User: A glutamine on a strand anchors this site on a DUF424 domain-containing protein from unclassified Theionarchaea. How does an 89-residue minibinder engage it?

Target: MDIYVRTIKTATEVLVAACDADLLGKTFEENDLTLEVKSDFYGGDCIALQACDHLFTEATILNLVGEKVVRKAVELGLVNPQNILKIGATVHAQMVRL

Starting binder: EERRITTTDQLLSGLEDIAEKYSKKADKKKVKKFFRKFRKDDKPFSDDEIKQLFLNLLQRFFTPKNSDEEYIKAITAFVRAIKVLLKKR

Predicted structure:
């Protein structure tokens, strides 16, 4: 199963943005929340889900959309399942190392 | 005892200011409503509780709706400000 992943490094942070491949470009809404899976932000390398572990683990900021990428981050201990935000037919999670 | 309550109020005010600065204008009223809820209890917060408040703000109000450069700047500054704020406790 393929995902998109994009890495952005600054002097102090490693931002990893990822989404399930079938979600790129879609918009999800629930009540007053809107989540756009912007290609400019999430549209990076297309890789197998199983190849993402090192990229996710390196991140100091992780921004995820989709059941597959979020479940992977939970399995890696990066995202607490209690902090997953449900928006329409998808899920969103962010992780920040503090 | 009043130091812990005052320190918590200072921390919540700092978190609120950061969240308002880096959230969209349309979300500022929702950010104020979010923080009003926590001030009603007037109890000290643990570091873990503060981190959970921050994470809730991030997931609800900090989405990449503009350019990715603006999002990266906002998140980077927000993360830096929160780290500084937590160290001052």

Model: Binder helices 3 and 4 meet around target Gln94 and cover nearby nonpolar residues. All structures and binding effects here are computed, not measured. Mutated residues are always the binder's, and the partners they touch are the target's.

User: The first trial is Lys51Leu/Gln59Asn/Tyr71Leu/Leu86Glu. In helix 3, Lys51 touches Leu98 and Gln59 hydrogen-bonds to the Asn83 and Gln94 backbone. In helix 4, Tyr71 bonds to Asn63 and Gln94, and Leu86 grazes Leu98. True or false: this outperforms the start.

Model: False, predicted binding is far weaker, with no reliable pose. Shortening Gln59 and removing the Tyr71 hydroxyl may break hydrogen bonds, though no mutation is isolated.

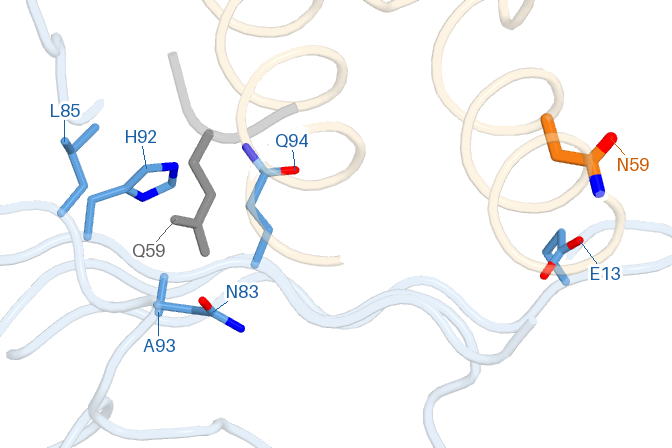
Gln59Asn overlaid on the earlier pose near target Asn83 and Gln94, with the old side chain gray, the new orange and target residues blue. Here and below, any dashes link polar atoms that lie close in one sampled model; a bond that most other predictions lack is treated as absent in the text.

User: Is Arg60Tyr/Phe62Lys/Ile72Tyr/Thr76Arg expected to enhance or reduce affinity? Arg60 grazes Leu33, loop residue Phe62 bonds through its backbone to Gln94, Ile72 touches Ile8 and Leu15, and Thr76 grazes Thr12 and Glu13.

Model: It is expected to reduce it. The binder's placement is uncertain, but tyrosine may be too bulky at 72.

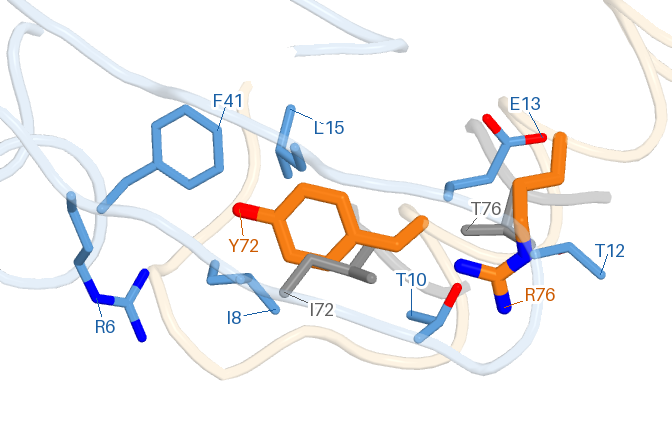
Ile72Tyr/Thr76Arg overlaid on the earlier pose near target Ile8, Glu13 and Leu15.

User: What would you expect from Gln52Asn/Ile72Ala? Gln52 hydrogen-bonds to Asn83, and Ile72, in helix 4, covers Ile8 and Leu15.

Model: Expect roughly unchanged binding. Asn52 keeps the bond and Ala72 still reaches Ile8. A new bond from binder Thr76 to Thr10 may offset contacts lost by binder Tyr71. The start remains the current lead.

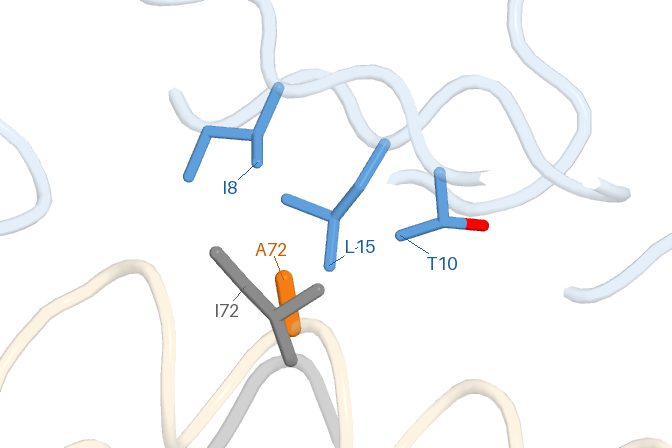
Ile72Ala near target Ile8, Thr10 and Leu15.

User: Would Leu58Tyr/Ile72Thr lose grip? It replaces that same isoleucine and helix 3's Leu58, which lies against Gln94.

Model: Yes, its predicted grip loosens, and no dependable pose emerges. Since a small residue seems tolerable at 72, crowding by Tyr58 is plausible, though threonine's polarity could also matter.

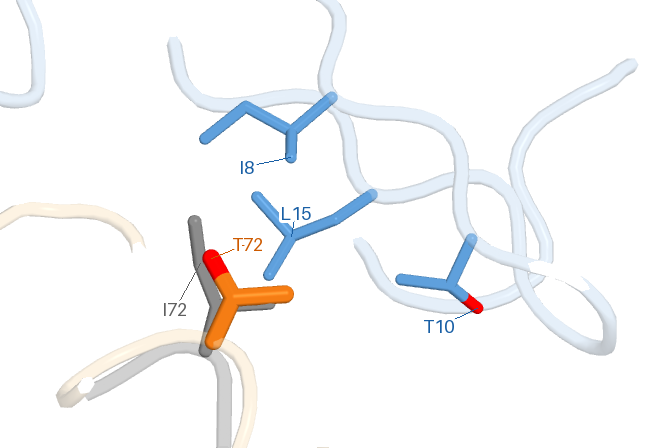
Ile72Thr near target Ile8, Thr10 and Leu15.

User: In helix 4, Ala74 has no lasting contact and Thr76 only brushes Thr12 and Glu13. True or false: Ala74Val/Thr76Lys outperforms the current lead.

Model: True, predicted binding is far stronger, and this becomes the current lead. Lys76 hydrogen-bonds to Thr12 and lies against Glu13, while binder Tyr71 adds packing against Ile61 and Gln94. A long, positive side chain probably suits this acidic loop, but Val74 could contribute from within the binder.

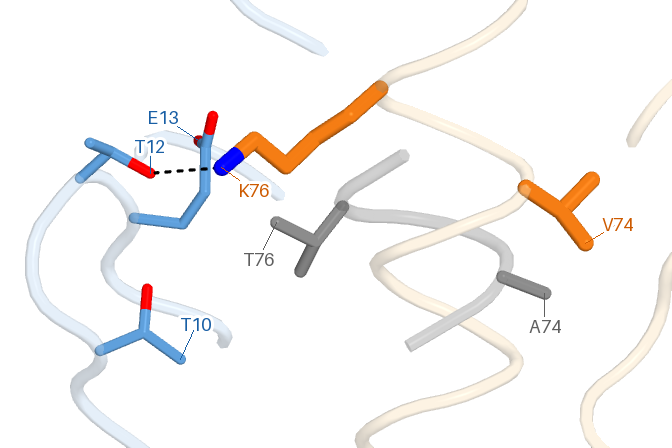
Ala74Val/Thr76Lys with target Thr10, Thr12 and Glu13.

User: Should Phe54Leu/Leu55Ala/Thr63Ser/Lys83Glu enhance or reduce affinity? The old residues touch Val96, Asn83, Leu35 and Leu98, respectively.

Model: A large reduction is expected. Leu54 keeps Val96, but the other three lose most or all contact and the pose shifts. Trimming several side chains together probably removes supporting packing.

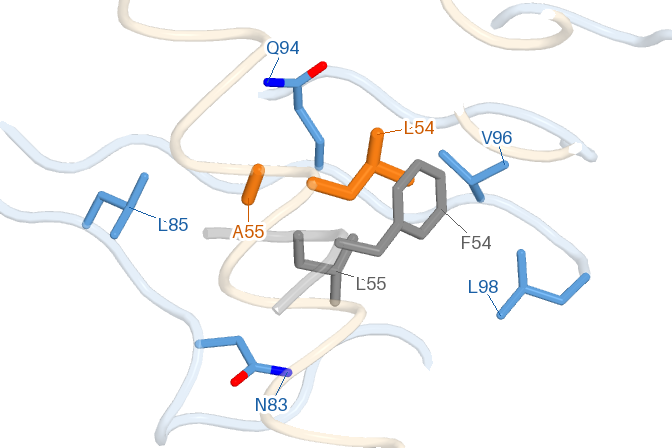
Phe54Leu/Leu55Ala near target Asn83, Gln94 and Val96.

User: What about Arg60Phe/Val79Lys? Arg60, in helix 3, rests on Leu33, and Val79, in helix 4, on Leu98.

Model: Expect weaker binding. Lys79 forms a salt bridge with Glu13, touches Val96 and Leu98, and bonds to the Arg97 backbone. However, Phe60 disengages and binder Gln59 loses contacts, which may outweigh those gains.

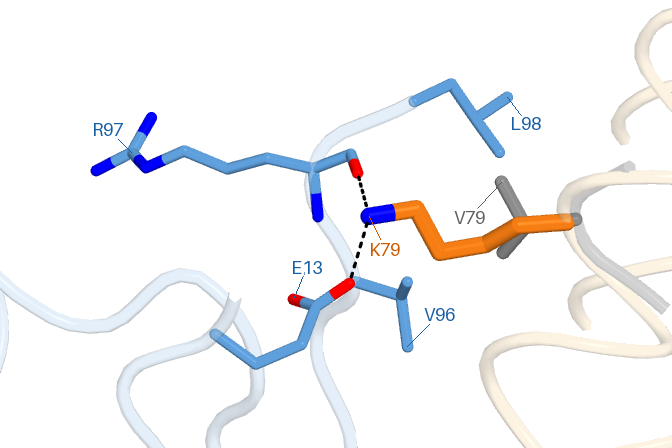
Val79Lys near target Glu13, Val96, Arg97 and Leu98.

User: Would Lys51Met/Phe54Leu/Leu55Ser/Lys76Arg loosen the grip? These positions touch Leu98, Val96, Asn83 and the Thr12–Glu13 loop, respectively.

Model: No, the modelled grip stays about the same, so the current lead stands. Met51 and Ser55 keep their partners, Leu54 disengages, and Arg76 keeps only Glu13. New contacts from binder Phe62 and Ile82 may compensate.

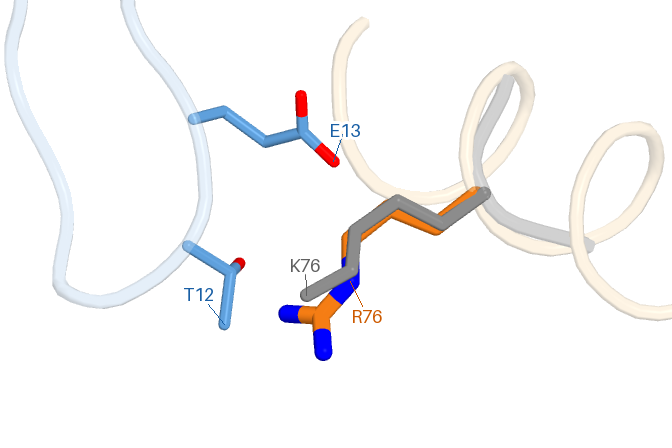
Lys76Arg near target Thr12 and Glu13.

User: Binder Arg60 touches Leu33, Lys65 bonds through its backbone to Lys38, Asp68 pairs with Arg6, and Lys76 bonds to Thr12. True or false: Arg60Trp/Lys65Glu/Asp68Tyr/Lys76Tyr binds better.

Model: False, it is predicted to bind far worse, without a trustworthy pose. Three bulky aromatics and a charge reversal may fit these polar edges poorly.

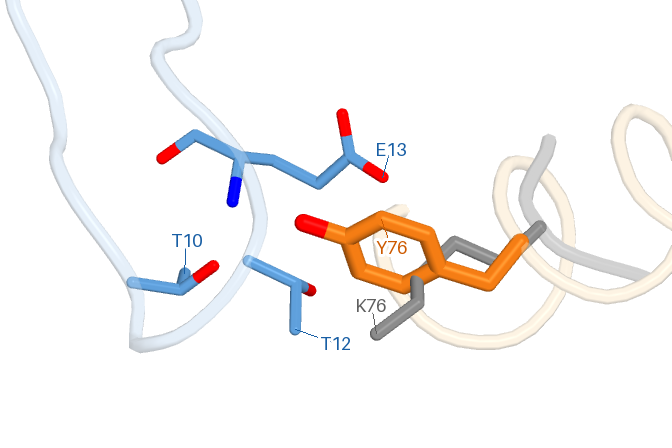
Lys76Tyr overlaid on the earlier pose near target Thr10, Thr12 and Glu13.

User: Is Thr63Leu/Val79Lys expected to raise or lower affinity? Loop residue Thr63 touches Leu35, and Val79 touches Leu98.

Model: Neither is expected, so the pair is not carried forward from this trial. Leu63 adds His92 and Lys79 again bridges to Glu13, perhaps offset by binder Gln59 leaving His92 and Ala93. The tie casts suspicion on Arg60Phe in the earlier Val79Lys trial.

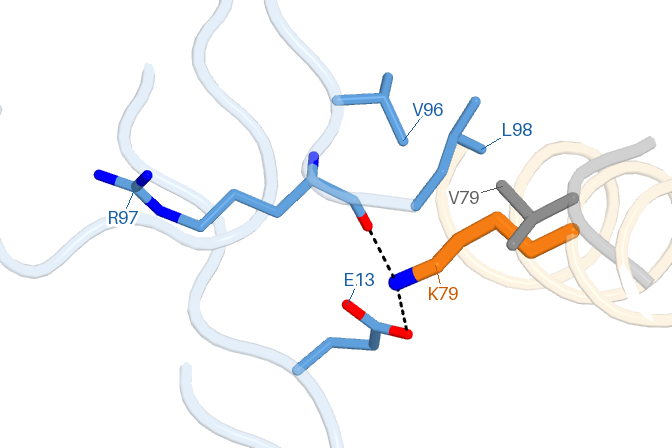
Val79Lys with target Glu13, Val96, Arg97 and Leu98.

User: What would you expect from Thr63Leu/Asp68Ala/Val79Lys/Leu86Gln? Beyond that same pair, it changes two helix 4 residues: Asp68, which pairs with Arg6 and touches Ile8, and Leu86, which has no stable partner.

Model: Expect stronger binding; this becomes the current lead. Leu63 contacts Leu85 and His92, Ala68 meets Phe41, Lys79 repeats its contacts, and Gln86 stays free. Given the previous tie, Asp68Ala, Leu86Gln or both make the difference. A small nonpolar residue may suit target Phe41 enough to repay the lost salt bridge.

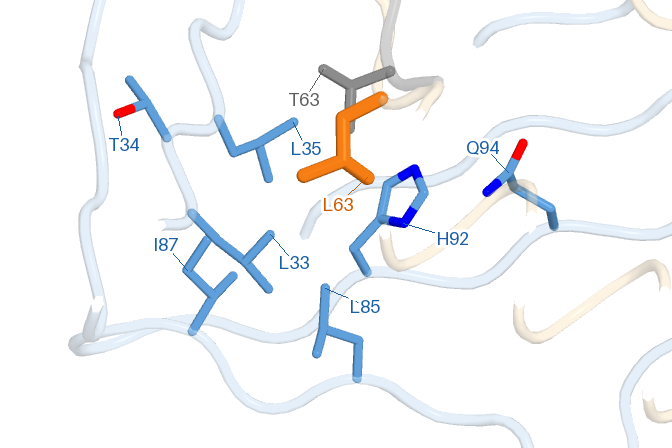
Thr63Leu near target Leu35, Leu85 and His92.

User: Would Gln59Arg/Ala68Leu lose grip? Gln59 bonds to the Asn83 backbone and touches Leu85, while Ala68 touches Phe41.

Model: Yes, the predicted grip loosens. Arg59 adds a bond to His92 and Leu68 adds Arg6, Ile8 and Leu15, but binder Lys30, Leu58 and Pro64 lose contacts. The larger side chains may disturb the surrounding fit.

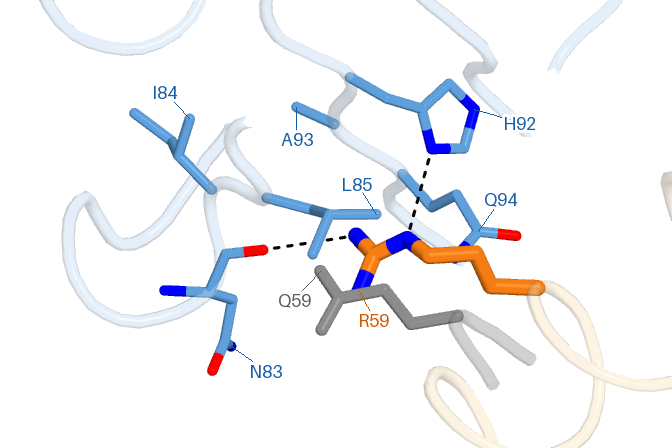
Gln59Arg near target Asn83, Leu85 and His92.

User: Binder Lys51 touches Leu98, Leu58 touches Gln94, and Lys76 touches Glu13. Tyr71 sits among Leu15, Phe41 and Ile61, bonding to Asn63 and Gln94. True or false: Lys51Ile/Leu58Pro/Tyr71Glu/Lys76His outperforms the current lead.

Model: False, computed binding is far weaker. Ile51 keeps Leu98 and His76 bonds to Thr12 and Glu13, but Glu71 loses Ile61 and Gln94, and Pro58 scarcely reaches Gln94. Likely costs are a charge in a nonpolar patch and a proline in a helix.

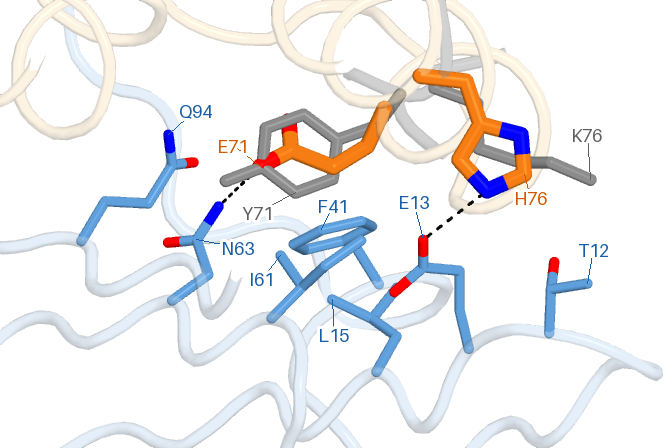
Tyr71Glu/Lys76His near target Glu13, Phe41, Asn63 and Gln94.

User: Should Leu58Phe/Gln59Arg/Leu63Lys/Lys79Gln enhance or reduce affinity? The old residues' partners include Gln94, Asn83, His92 and Glu13, respectively.

Model: It is expected to reduce it greatly. Phe58 keeps Gln94, but Arg59 loses the backbone bond, Lys63 leaves Leu85 and His92, and neutral Gln79 gives up the salt bridge. These losses probably add up.

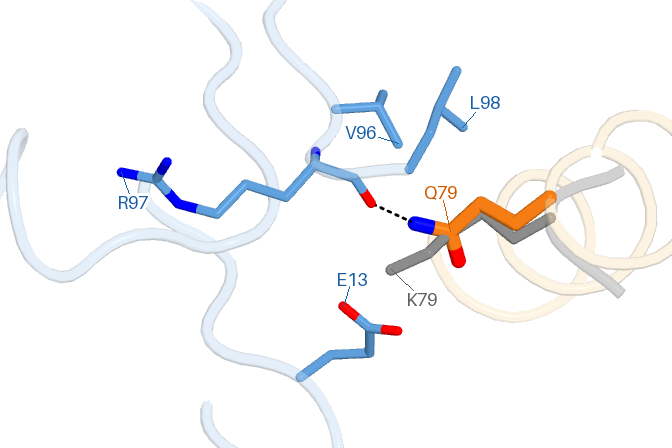
Lys79Gln near target Glu13, Val96, Arg97 and Leu98.

User: What about Leu58Ile/Tyr71Phe/Lys79Arg/Ile82Glu? Leu58 touches Gln94, Tyr71 bonds to Asn63 and Gln94, Lys79 pairs with Glu13, and Ile82 skims Leu98.

Model: Expect much weaker binding, with no settled pose. Phenylalanine lacks tyrosine's hydrogen-bonding hydroxyl, a plausible cause that cannot be separated from the other mutations.

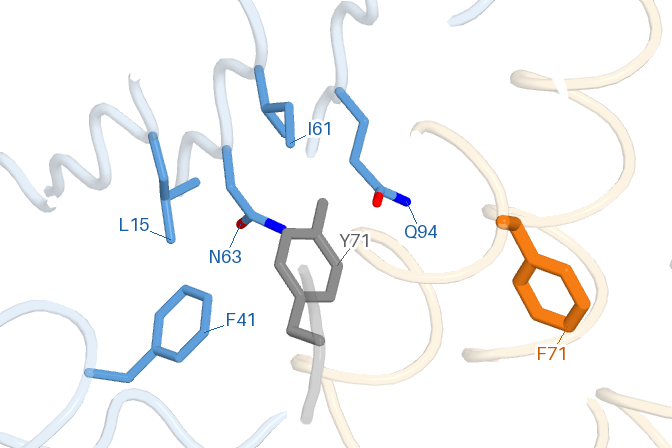
Tyr71Phe overlaid on the earlier pose near target Phe41, Asn63 and Gln94.

User: Would Arg3Thr/Ser23Asn lose grip? Both sit in loops without lasting target contact.

Model: Yes, the predicted grip loosens sharply. Neither new residue engages the target, yet binder Lys30 loses its bridge to Asp32 and Lys65 its bond to Lys38. The contacts do not explain so large a drop.

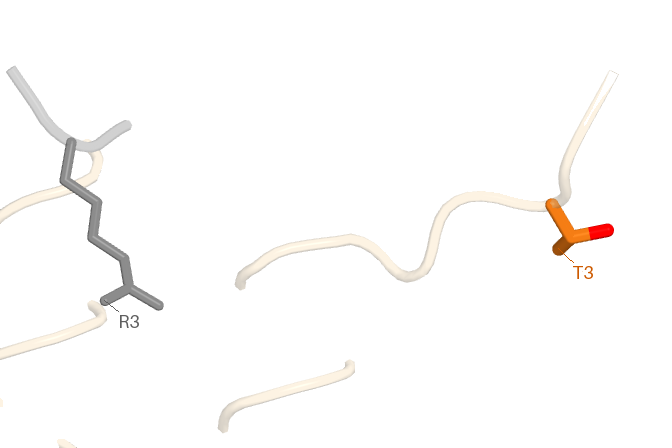
Arg3Thr with the old binder overlaid on the new pose and no target residue close enough to draw.

User: Binder Lys51 rests on Leu98, and loop residue Asn66 brushes Phe41. True or false: Lys51Thr/Asn66Ile binds better.

Model: False, it is predicted to underperform. Both contacts persist, but binder Phe54, Leu58 and Gln59 lose contacts while Gln52 and Leu55 gain some. Threonine, which helices disfavor, may reseat helix 3.

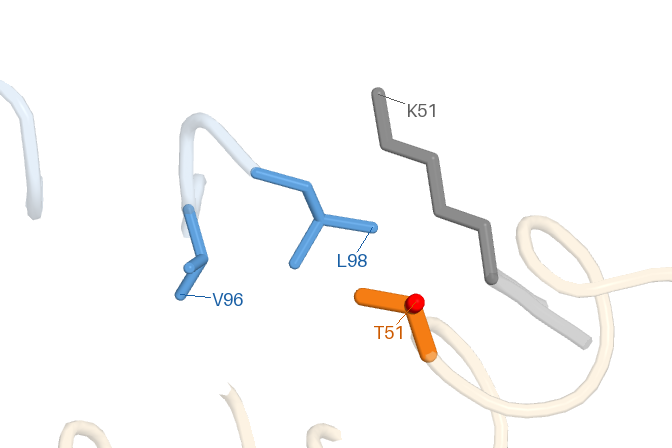
Lys51Thr near target Val96 and Leu98.

User: Is Arg60Phe/Ile72Val expected to enhance or reduce affinity? Arg60 now pairs with Asp32, and Ile72 touches Glu13, Leu15 and Ile61.

Model: A large reduction is expected. Val72 keeps those partners while Phe60 again disengages, so losing the arginine is the likelier cause.

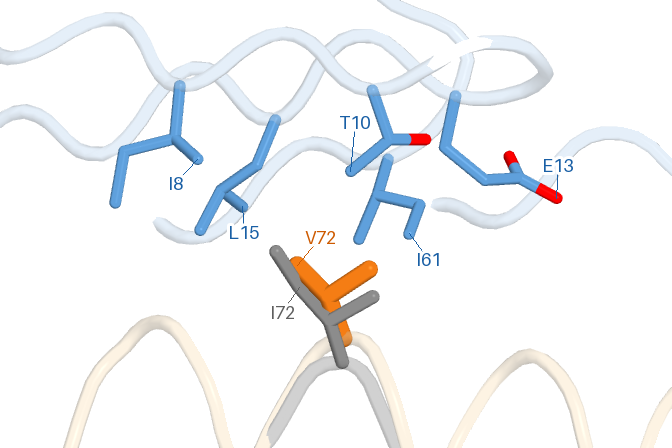
Ile72Val near target Glu13, Leu15 and Ile61.

User: Which design is best overall?

Model: The current lead, Thr63Leu/Asp68Ala/Ala74Val/Thr76Lys/Val79Lys/Leu86Gln, has a confidently modelled interface and is predicted to bind far better than the start.

Final binder: EERRITTTDQLLSGLEDIAEKYSKKADKKKVKKFFRKFRKDDKPFSDDEIKQLFLNLLQRFFLPKNSAEEYIKVIKAFKRAIKVLQKKR

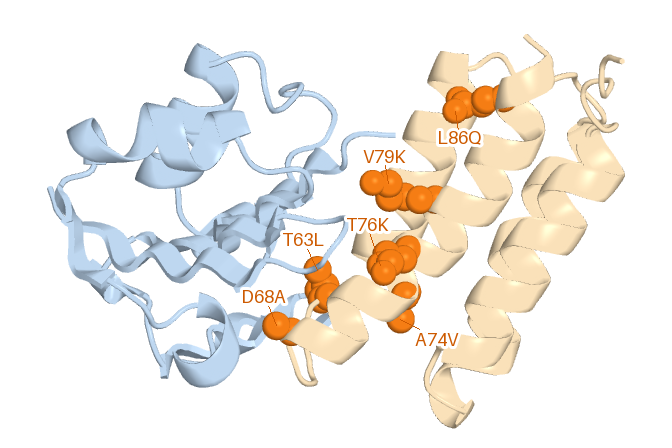
The final complex, with the target pale blue, the binder pale orange and side chains that differ from the start as orange spheres.

User: What does this target want from a binder?

Model: The predictions favor keeping binder Tyr71, whose ring covers nonpolar residues while it bonds to target Asn63 and Gln94. Around it, they favor Leu58, the backbone-binding Gln59, and nonpolar packing from Phe54, Leu63, Ile72 and Ile75, with a small alanine at 68. At the edges they favor long positive side chains: binder 76 and 79 toward target Glu13, and 30 and 60 toward target Asp32.

They disfavor aromatics at 60, replacing Tyr71 or Gln59, proline or bulky rings at 58, and lysine at 63. Because the mutations come in groups, these preferences are inferences, and even changes away from the interface can weaken predicted binding.